# Refining a nanobody against a Flammeovirga DUF4625 protein

An aspartate sits in a loop just beyond a strand of the target, a DUF4625 domain-containing protein from Flammeovirga. In the starting model, two loops of a nanobody met at this acidic side chain. All structures and outcomes here were computed, and none was measured in an experiment.

Target sequence, possibly a single domain: MKKHLLKNYLFLIIVLFGSVGCQDNDEFQKELVQIYEIETDHIIEEDTTEYLGLNASFSYIDFAYLRVDIKPTDEATQHWNSTFIYDDLTEYEFHGQYSIPKDASGEYEIILYLSDKNGYQTQLSQTFRLEEH

Starting nanobody: DVQLVESGGGLVQAGGSLGLSCAASGTIGKIFIMGWYRQAPGKQREMVATSFSNGVTRYADSAKGRFTISRDNAKNTVYLQMNSLKPEDTAVYYCNYVMGSSTTPVEEYWGQGTQVTVSS

Predicted structure:
């Protein structure tokens, strides 16, 4: 099992670097485009305005875009379906803030899609629940 | 608001070529994605090609090597060059733009479609 991964990894490295096969490199470029974690917070401001706070951390080689989708699951009482695109991030930490629709309750999903200019992509999602009221 | 208008569709024999274009007019914000989708009779609408604001392109497997997406940002126009057309490419082709601002949700806009028919 480990030998299969190392064989494929080593073959790719040898093809990319030609005659440099004696320099073993255990990292794949795919593994450098990752979303490590998603944390959501429920934020209530002084005027009772409510927001979903998003904190996430990434790695990438050559950033292309981050897409953030918020959508209902079957348990949501109100359609909240929003998409945000960020094509100008320069850091590996991200914070977003998204207005929660009035009277939204139930379960929702937030999905992050990270893409780099070399064509590598990854995604990670988290569900969160909004209480009635 | 925003209107998308496709043109360039028509009837062509298998092995032929067609070029599609789609121009956006109205209140144009930042365009993040310009894309082409198609829907054959009795099938779901499917992605054919997309172009991101940073120059990245994506193609469906069925389009790779035969179709080329390009864009002219100054004219808010996207193009699809279709070569080596096959009868199974017969469909209504729709352009799709994803627009927004840095702080608001993006919106999708669709054209009304242009028919492409490839005879065997």
């Amino acid at each position: 099992m480990k030998k299969h991964l190392l064989k494929n990894y080593l073959f790719l490295i040898i093809v990319l670097f030609g005659s440099v096969g004696c320099q073993d490199n255990d990292e794949f470029q795919k593994e450098l485009v990752q979303i490590y974690e998603i944390e959501t917070d429920h934020i209530i401001e002084e005027d009772t305005t409510e927001y979903l706070g998003l904190n996430a951390s990434f790695s990438y080689i050559d950033f292309a875009y981050l897409r953030v989708d918020i959508k209902p699951t079957d348990e949501a009482t109100q359609h909240w379906n929003s998409t945000f695109i960020y094509d100008d991030l320069t850091e590996y930490e991200f914070h977003g803030q998204y207005s929660i629709p009035k009277d939204a309750s139930g379960e929702y999903e937030i999905i992050l899609y990270l893409s780099d200019k070399n064509g590598y992509q990854t995604q990670l999602s988290q569900t969160f629940r909004l209480e009635e009221h | 608001d925003v209107q998308l208008v496709e043109s360039g569709g028509g009837l062509v024999q298998a092995g032929g070529s067609l070029g599609l274009s789609c121009a956006a007019s109205g209140t144009i914000g930042k365009i993040f994605i310009m894309g082409w989708y198609r829907q054959a009779p009795g099938k779901q609408r499917e992605m054919v090609a997309t172009s991101f604001s940073n120059g990245v392109t994506r193609y469906a497997d069925s389009a790779k090597g035969r179709f080329t997406i390009s864009r002219d940002n100054a004219k808010n126009t996207v193009y699809l060059q279709m070569n080596s057309l096959k009868p199974e490419d017969t469909a209504v082709y729709y352009c799709n733009y994803v627009m927004g601002s840095s702080t608001t949700p993006v919106e999708e806009y669709w054209g009304q479609g242009t028919q492409v028919t490839v005879s065997s």

Numbering runs sequentially along each chain, without an antibody scheme. The aspartate, target D87, formed a salt bridge with K30 in the nanobody's CDR1 and a hydrogen bond with S53 in CDR2. Nanobody F32 lay against target I85 and D87, while F52, N54 and V56 faced target A64, Y65 and K117. In CDR3, P105 and V106 ran along the target strand from S82 to I85.

Each variant was made from the baseline, the best design so far, and compared with it. All changes were in the nanobody.

## K to E at position 30, S to A at position 53

The variant carrying E30 and A53 was predicted to bind far worse and was dropped. It could not be placed reliably on the target. Both original residues had engaged target D87; glutamate would bring a like charge, and alanine lacks serine's hydroxyl. Either could have caused the decline.

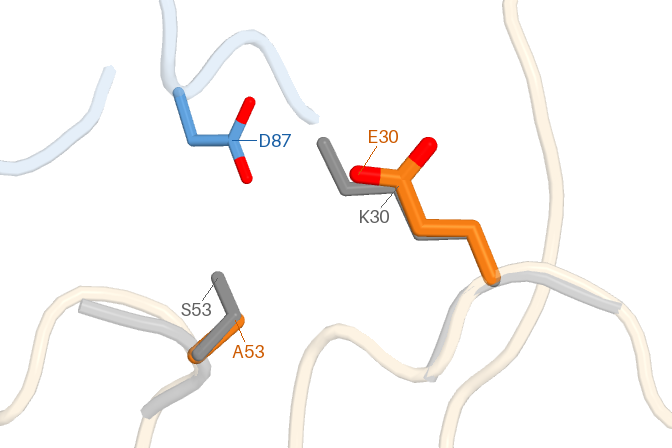
K to E at position 30 and S to A at position 53 beside D87, overlaid on the earlier pose, with old side chains gray, new ones orange and target residues blue. Each close-up shows one of several predicted models, with close polar atoms joined by dashes; the text follows the consensus of the predictions, so the two can differ.

## V to Q at position 56, T to N at position 103

With Q56 and N103, predicted binding stayed about level, so the baseline stood. V56 had rested against target K117, whereas the longer, polar glutamine only brushed it and its surroundings. In CDR3, position 103 grazed target F84 with either side chain.

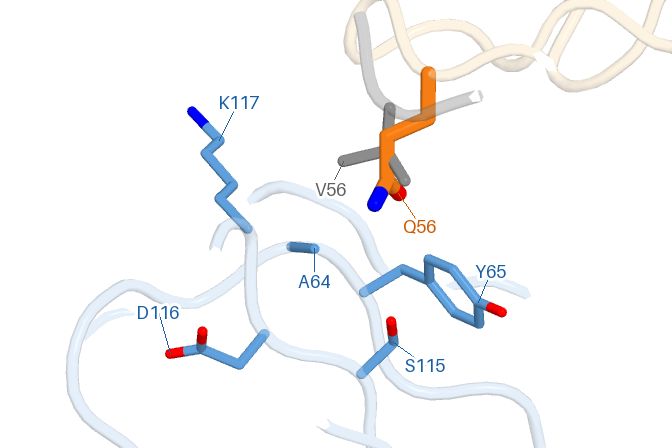
V to Q at position 56, near target A64, Y65, S115, D116 and K117.

## F to N at position 32, V to Y at position 56

Introducing N32 and Y56 made the modelled interface deteriorate sharply, and neither was kept. No dependable pose emerged. Asparagine lacks the broad nonpolar face that F32 had laid on target I85 and D87, while tyrosine added bulk where valine had met target K117. Their effects could not be separated.

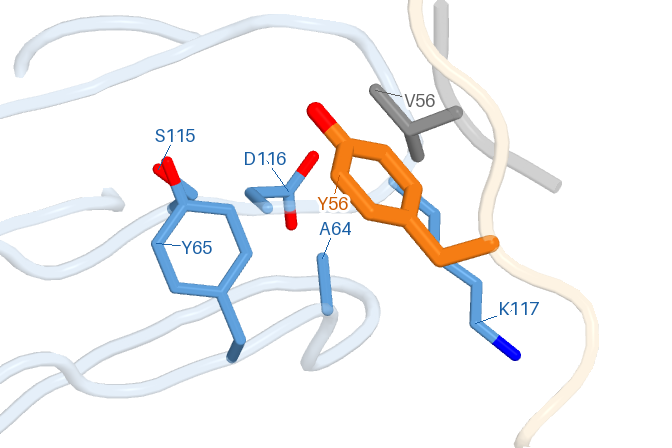
V to Y at position 56, near target A64, Y65 and K117.

## R to F at position 58

F58 left predicted binding essentially unchanged and was not adopted. In CDR2, arginine had only skimmed target S115, G119 and Q121, whereas the ring settled against Y65 and G119. The pose shifted, bringing nanobody V56 onto target A64 but taking N54 off target K117. Gains and losses may have cancelled.

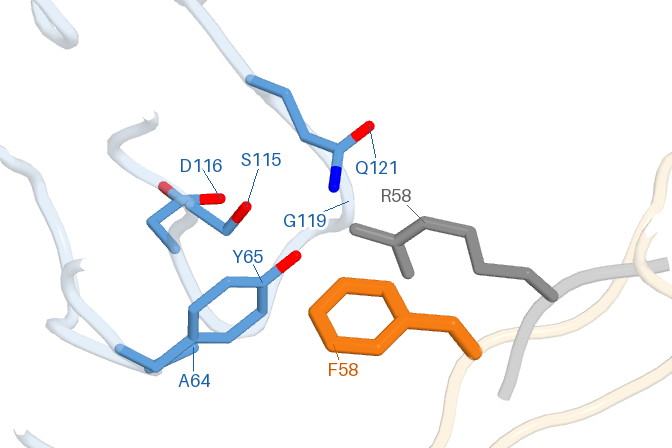
R to F at position 58, near target Y65, S115, G119 and Q121.

## F to W at position 52, T to E at position 104

The variant with W52 and E104 was expected to be a stronger binder and became the baseline. F52 had contacted target Y65, and the larger tryptophan bridged from Y65 to I85. Position 104 in CDR3 hardly met target F84 before or after. Wider hydrophobic coverage is a plausible explanation, although neither change was tried alone.

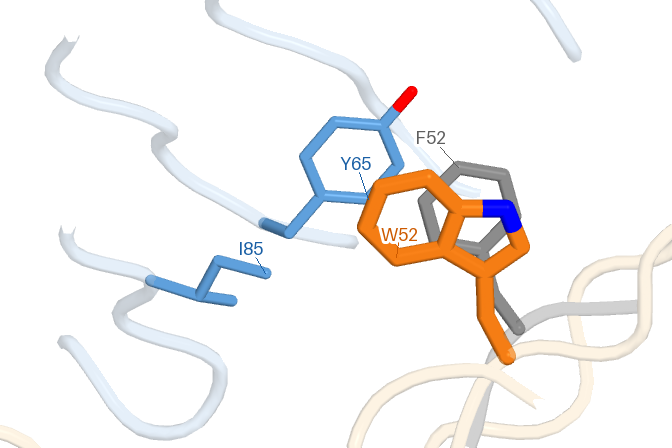
F to W at position 52, with target Y65 and I85.

## K to M at position 30, F to N at position 32, I to V at position 33

Predicted binding was much worse with M30, N32 and V33, and the baseline was retained. The model found no convincing placement. These CDR1 changes removed the charge that paired with target D87, took the ring off I85 and D87, and shortened a side chain at the edge of I85. No single change could be blamed.

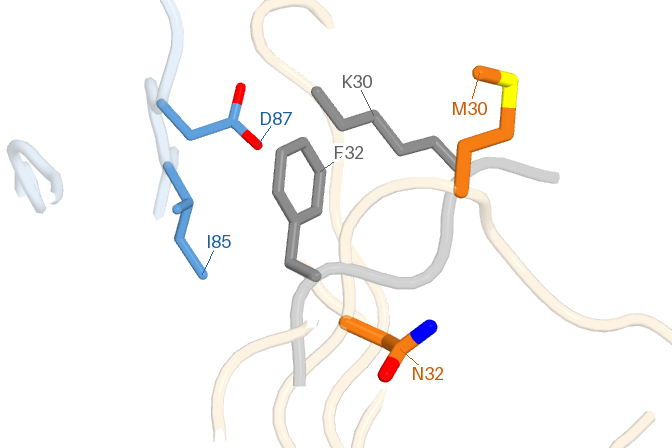
F to N at position 32 and K to M at position 30, with target I85 and D87.

## N to L at position 54

The modelled interface improved with L54, which was carried forward. Asparagine had hydrogen-bonded to the backbone of target A64 and lain against A64 and K117. Leucine gave up that bond but kept the packing and also reached D87. As the pose shifted, nanobody R58 gained hydrogen bonds to target Y65 and the G119 backbone, plus contact with Q121. The benefit may therefore have come from both local fit and repositioning.

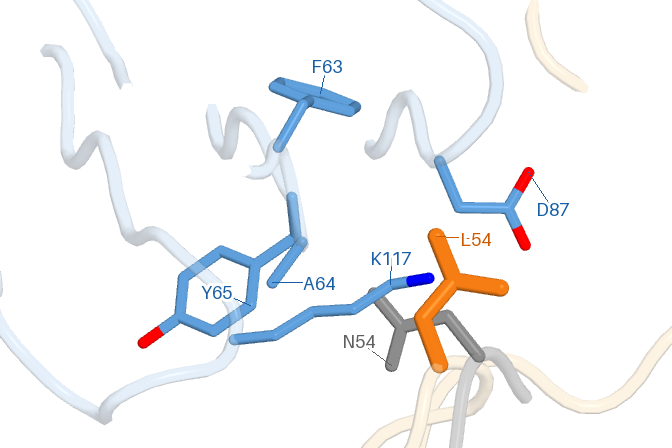
N to L at position 54, among target F63, A64, Y65, D87 and K117.

## I to V at position 33, R to F at position 58, S to R at position 102

Together, V33, F58 and R102 were predicted to bind better, and all entered the baseline. In CDR3, S102 had touched target Y86; arginine kept that contact and reached far enough to form a salt bridge with D88. F58 traded arginine's hydrogen bonds for packing against target Y65, G119 and Q121, while V33 drew back from I85. Nanobody L54 also gained target F63, and V56 gained A64.

Since F58 alone had been neutral in an earlier background, the salt bridge is an attractive explanation, but it was not isolated.

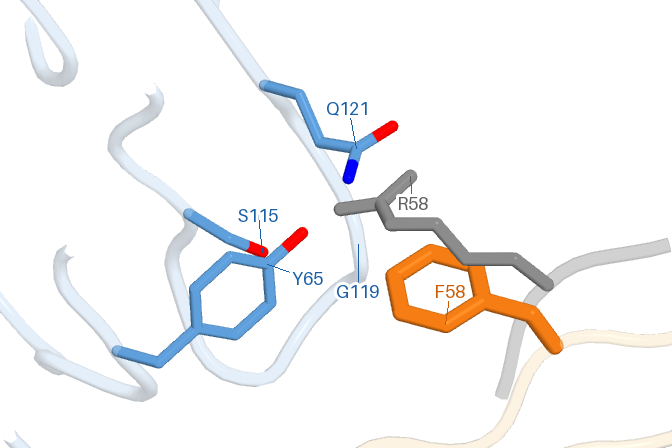
R to F at position 58, with target Y65, S115, G119 and Q121.

## F to N at position 32, V to M at position 33

A much weaker binder was expected from N32 with M33, and the pair was discarded. Its pose was too uncertain to interpret. V33 had scarcely reached target I85, so losing the F32 ring from I85 and D87 seemed the likelier cause, though methionine's length may have contributed.

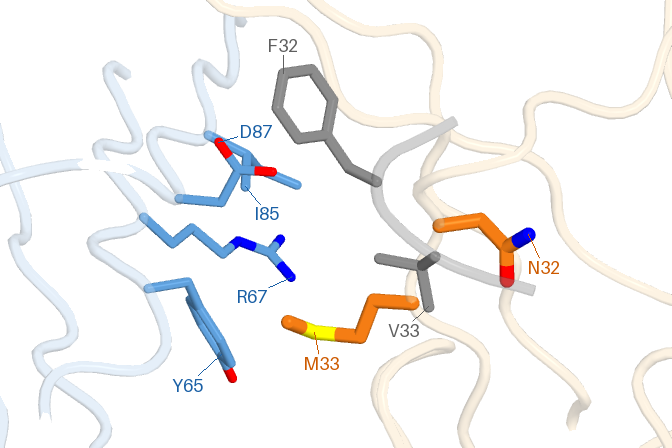
V to M at position 33 and F to N at position 32, near target Y65, R67, I85 and D87.

## F to S at position 32

S32 alone caused a large deterioration in the modelled interface and was rejected. Again there was no reliable pose. This variant isolated position 32, suggesting that a small polar side chain could not replace the ring's packing on target I85 and D87.

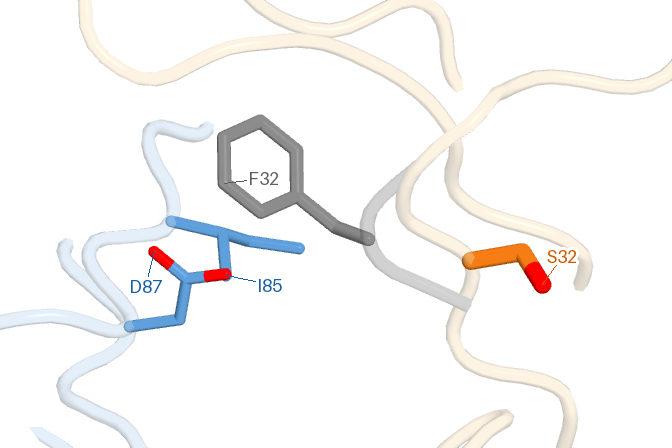
F to S at position 32, with target I85 and D87.

## W to F at position 52, F to N at position 58, V to A at position 106

The combination of F52, N58 and A106 was predicted to bind far worse, leaving the baseline in place. F52 kept target Y65 but lost I85, and N58 made no lasting contact where the ring had covered Y65, G119 and Q121. A106 preserved valine's contacts with target T83 and I85, including the backbone hydrogen bond to T83. The pose moved, loosening nanobody V56 from target A64 and Y65, and R102 from its packing on D88. Reduced aromatic coverage probably contributed.

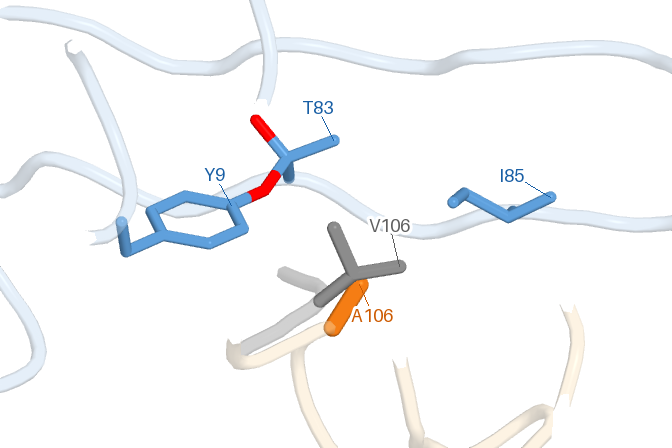
V to A at position 106, near target T83 and I85, with the old binder overlaid on the new pose.

## L to V at position 54, F to Y at position 58, R to K at position 102

With V54, Y58 and K102, the modelled interface deteriorated greatly, and none was retained. The shorter V54 lost target F63 and K117. Y58 gained hydrogen bonds to target S115 and Q121 but left G119, while K102 preserved the D88 salt bridge. Nanobody V56 also lost target A64 and Y65. The new hydrogen bonds apparently did not offset the thinner CDR2 packing.

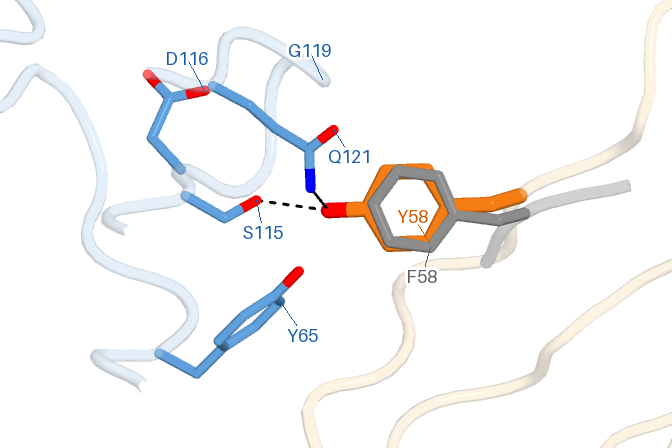
F to Y at position 58, with target Y65, S115, G119 and Q121.

## L to R at position 54, R to Y at position 102

R54 with Y102 was expected to bind about as well as the baseline, which stayed. R54 kept leucine's contacts with target A64, D87 and K117 and hydrogen-bonded to the F63 backbone, but put a positive charge near K117. Y102 still lay on target Y86 and D88, exchanging the salt bridge for a hydrogen bond to D87. Long side chains may have preserved enough packing, or opposing effects may have balanced.

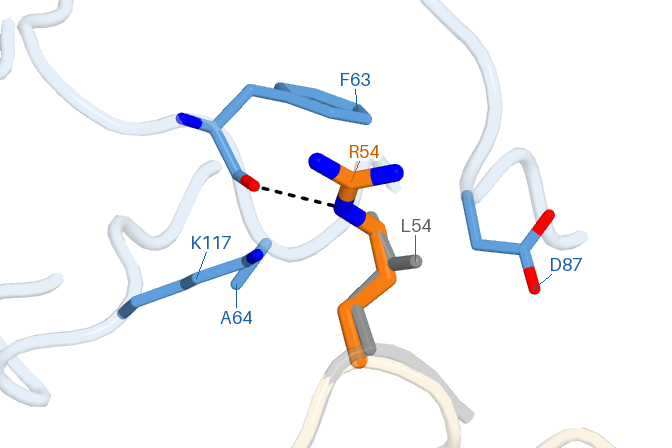
L to R at position 54, with target F63, A64, D87 and K117.

## F to K at position 32, E to P at position 104

Predicted binding fell steeply with K32 and P104, so both were set aside. No trustworthy pose remained. Lysine offered a charge complementary to target D87 but removed the ring covering I85. E104 had only grazed target F84, although proline could have constrained the CDR3 backbone.

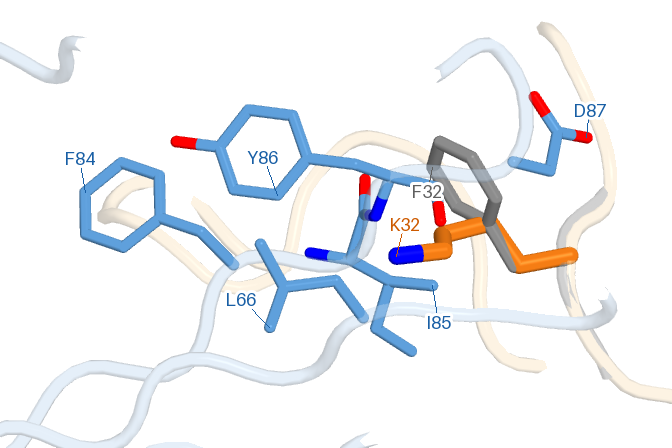
F to K at position 32, near target F84, I85, Y86 and D87, overlaid on the earlier pose.

## F to R at position 32

The R32 variant was expected to be a far weaker binder and was not kept. In place of the ring's packing, arginine formed a salt bridge with target D87 and a hydrogen bond to the I85 backbone. However, nanobody K30 and S53 lost their bonds to D87, and L54 lost target F63. The new polar contacts seemed a poor exchange for the ring and the network around it.

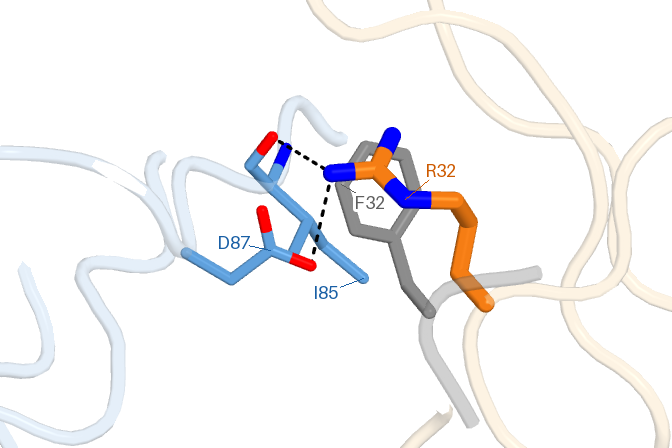
F to R at position 32, with target I85 and D87.

## What this target wants from a binder

The best design combined V33, W52, L54, F58, R102 and E104. It had a confidently modelled interface and was predicted to bind far better than the start.

Final nanobody: DVQLVESGGGLVQAGGSLGLSCAASGTIGKIFVMGWYRQAPGKQREMVATSWSLGVTFYADSAKGRFTISRDNAKNTVYLQMNSLKPEDTAVYYCNYVMGSRTEPVEEYWGQGTQVTVSS

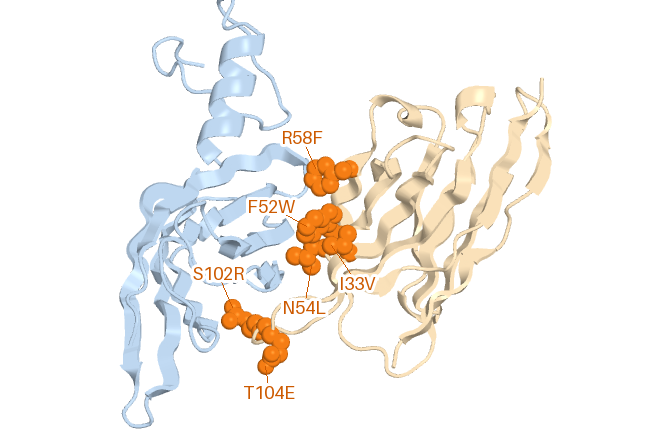
The final complex, with the target pale blue, the nanobody pale orange and side chains that differ from the start as orange spheres.

The predictions favored phenylalanine at nanobody position 32, covering target I85 and D87, with a positive K30 and the S53 hydroxyl also engaging D87. In CDR2, they favored broad packing: tryptophan at 52 spanning target Y65 and I85, leucine at 54 reaching F63 and K117, valine at 56 beside A64, and phenylalanine at 58 over Y65, G119 and Q121.

In CDR3, the models favored a long side chain at 102 against target Y86 and D88, although its salt bridge was not clearly essential. P105 and V106 lined the target strand, with a backbone hydrogen bond to T83. Evidence for most individual positions remained tentative because changes came in groups.

The predictions argued most clearly against polar or charged replacements for F32. They also cautioned against removing the partners of target D87, shrinking the side chains at 52, 54 and 58, or assuming that a new hydrogen bond would repay lost packing.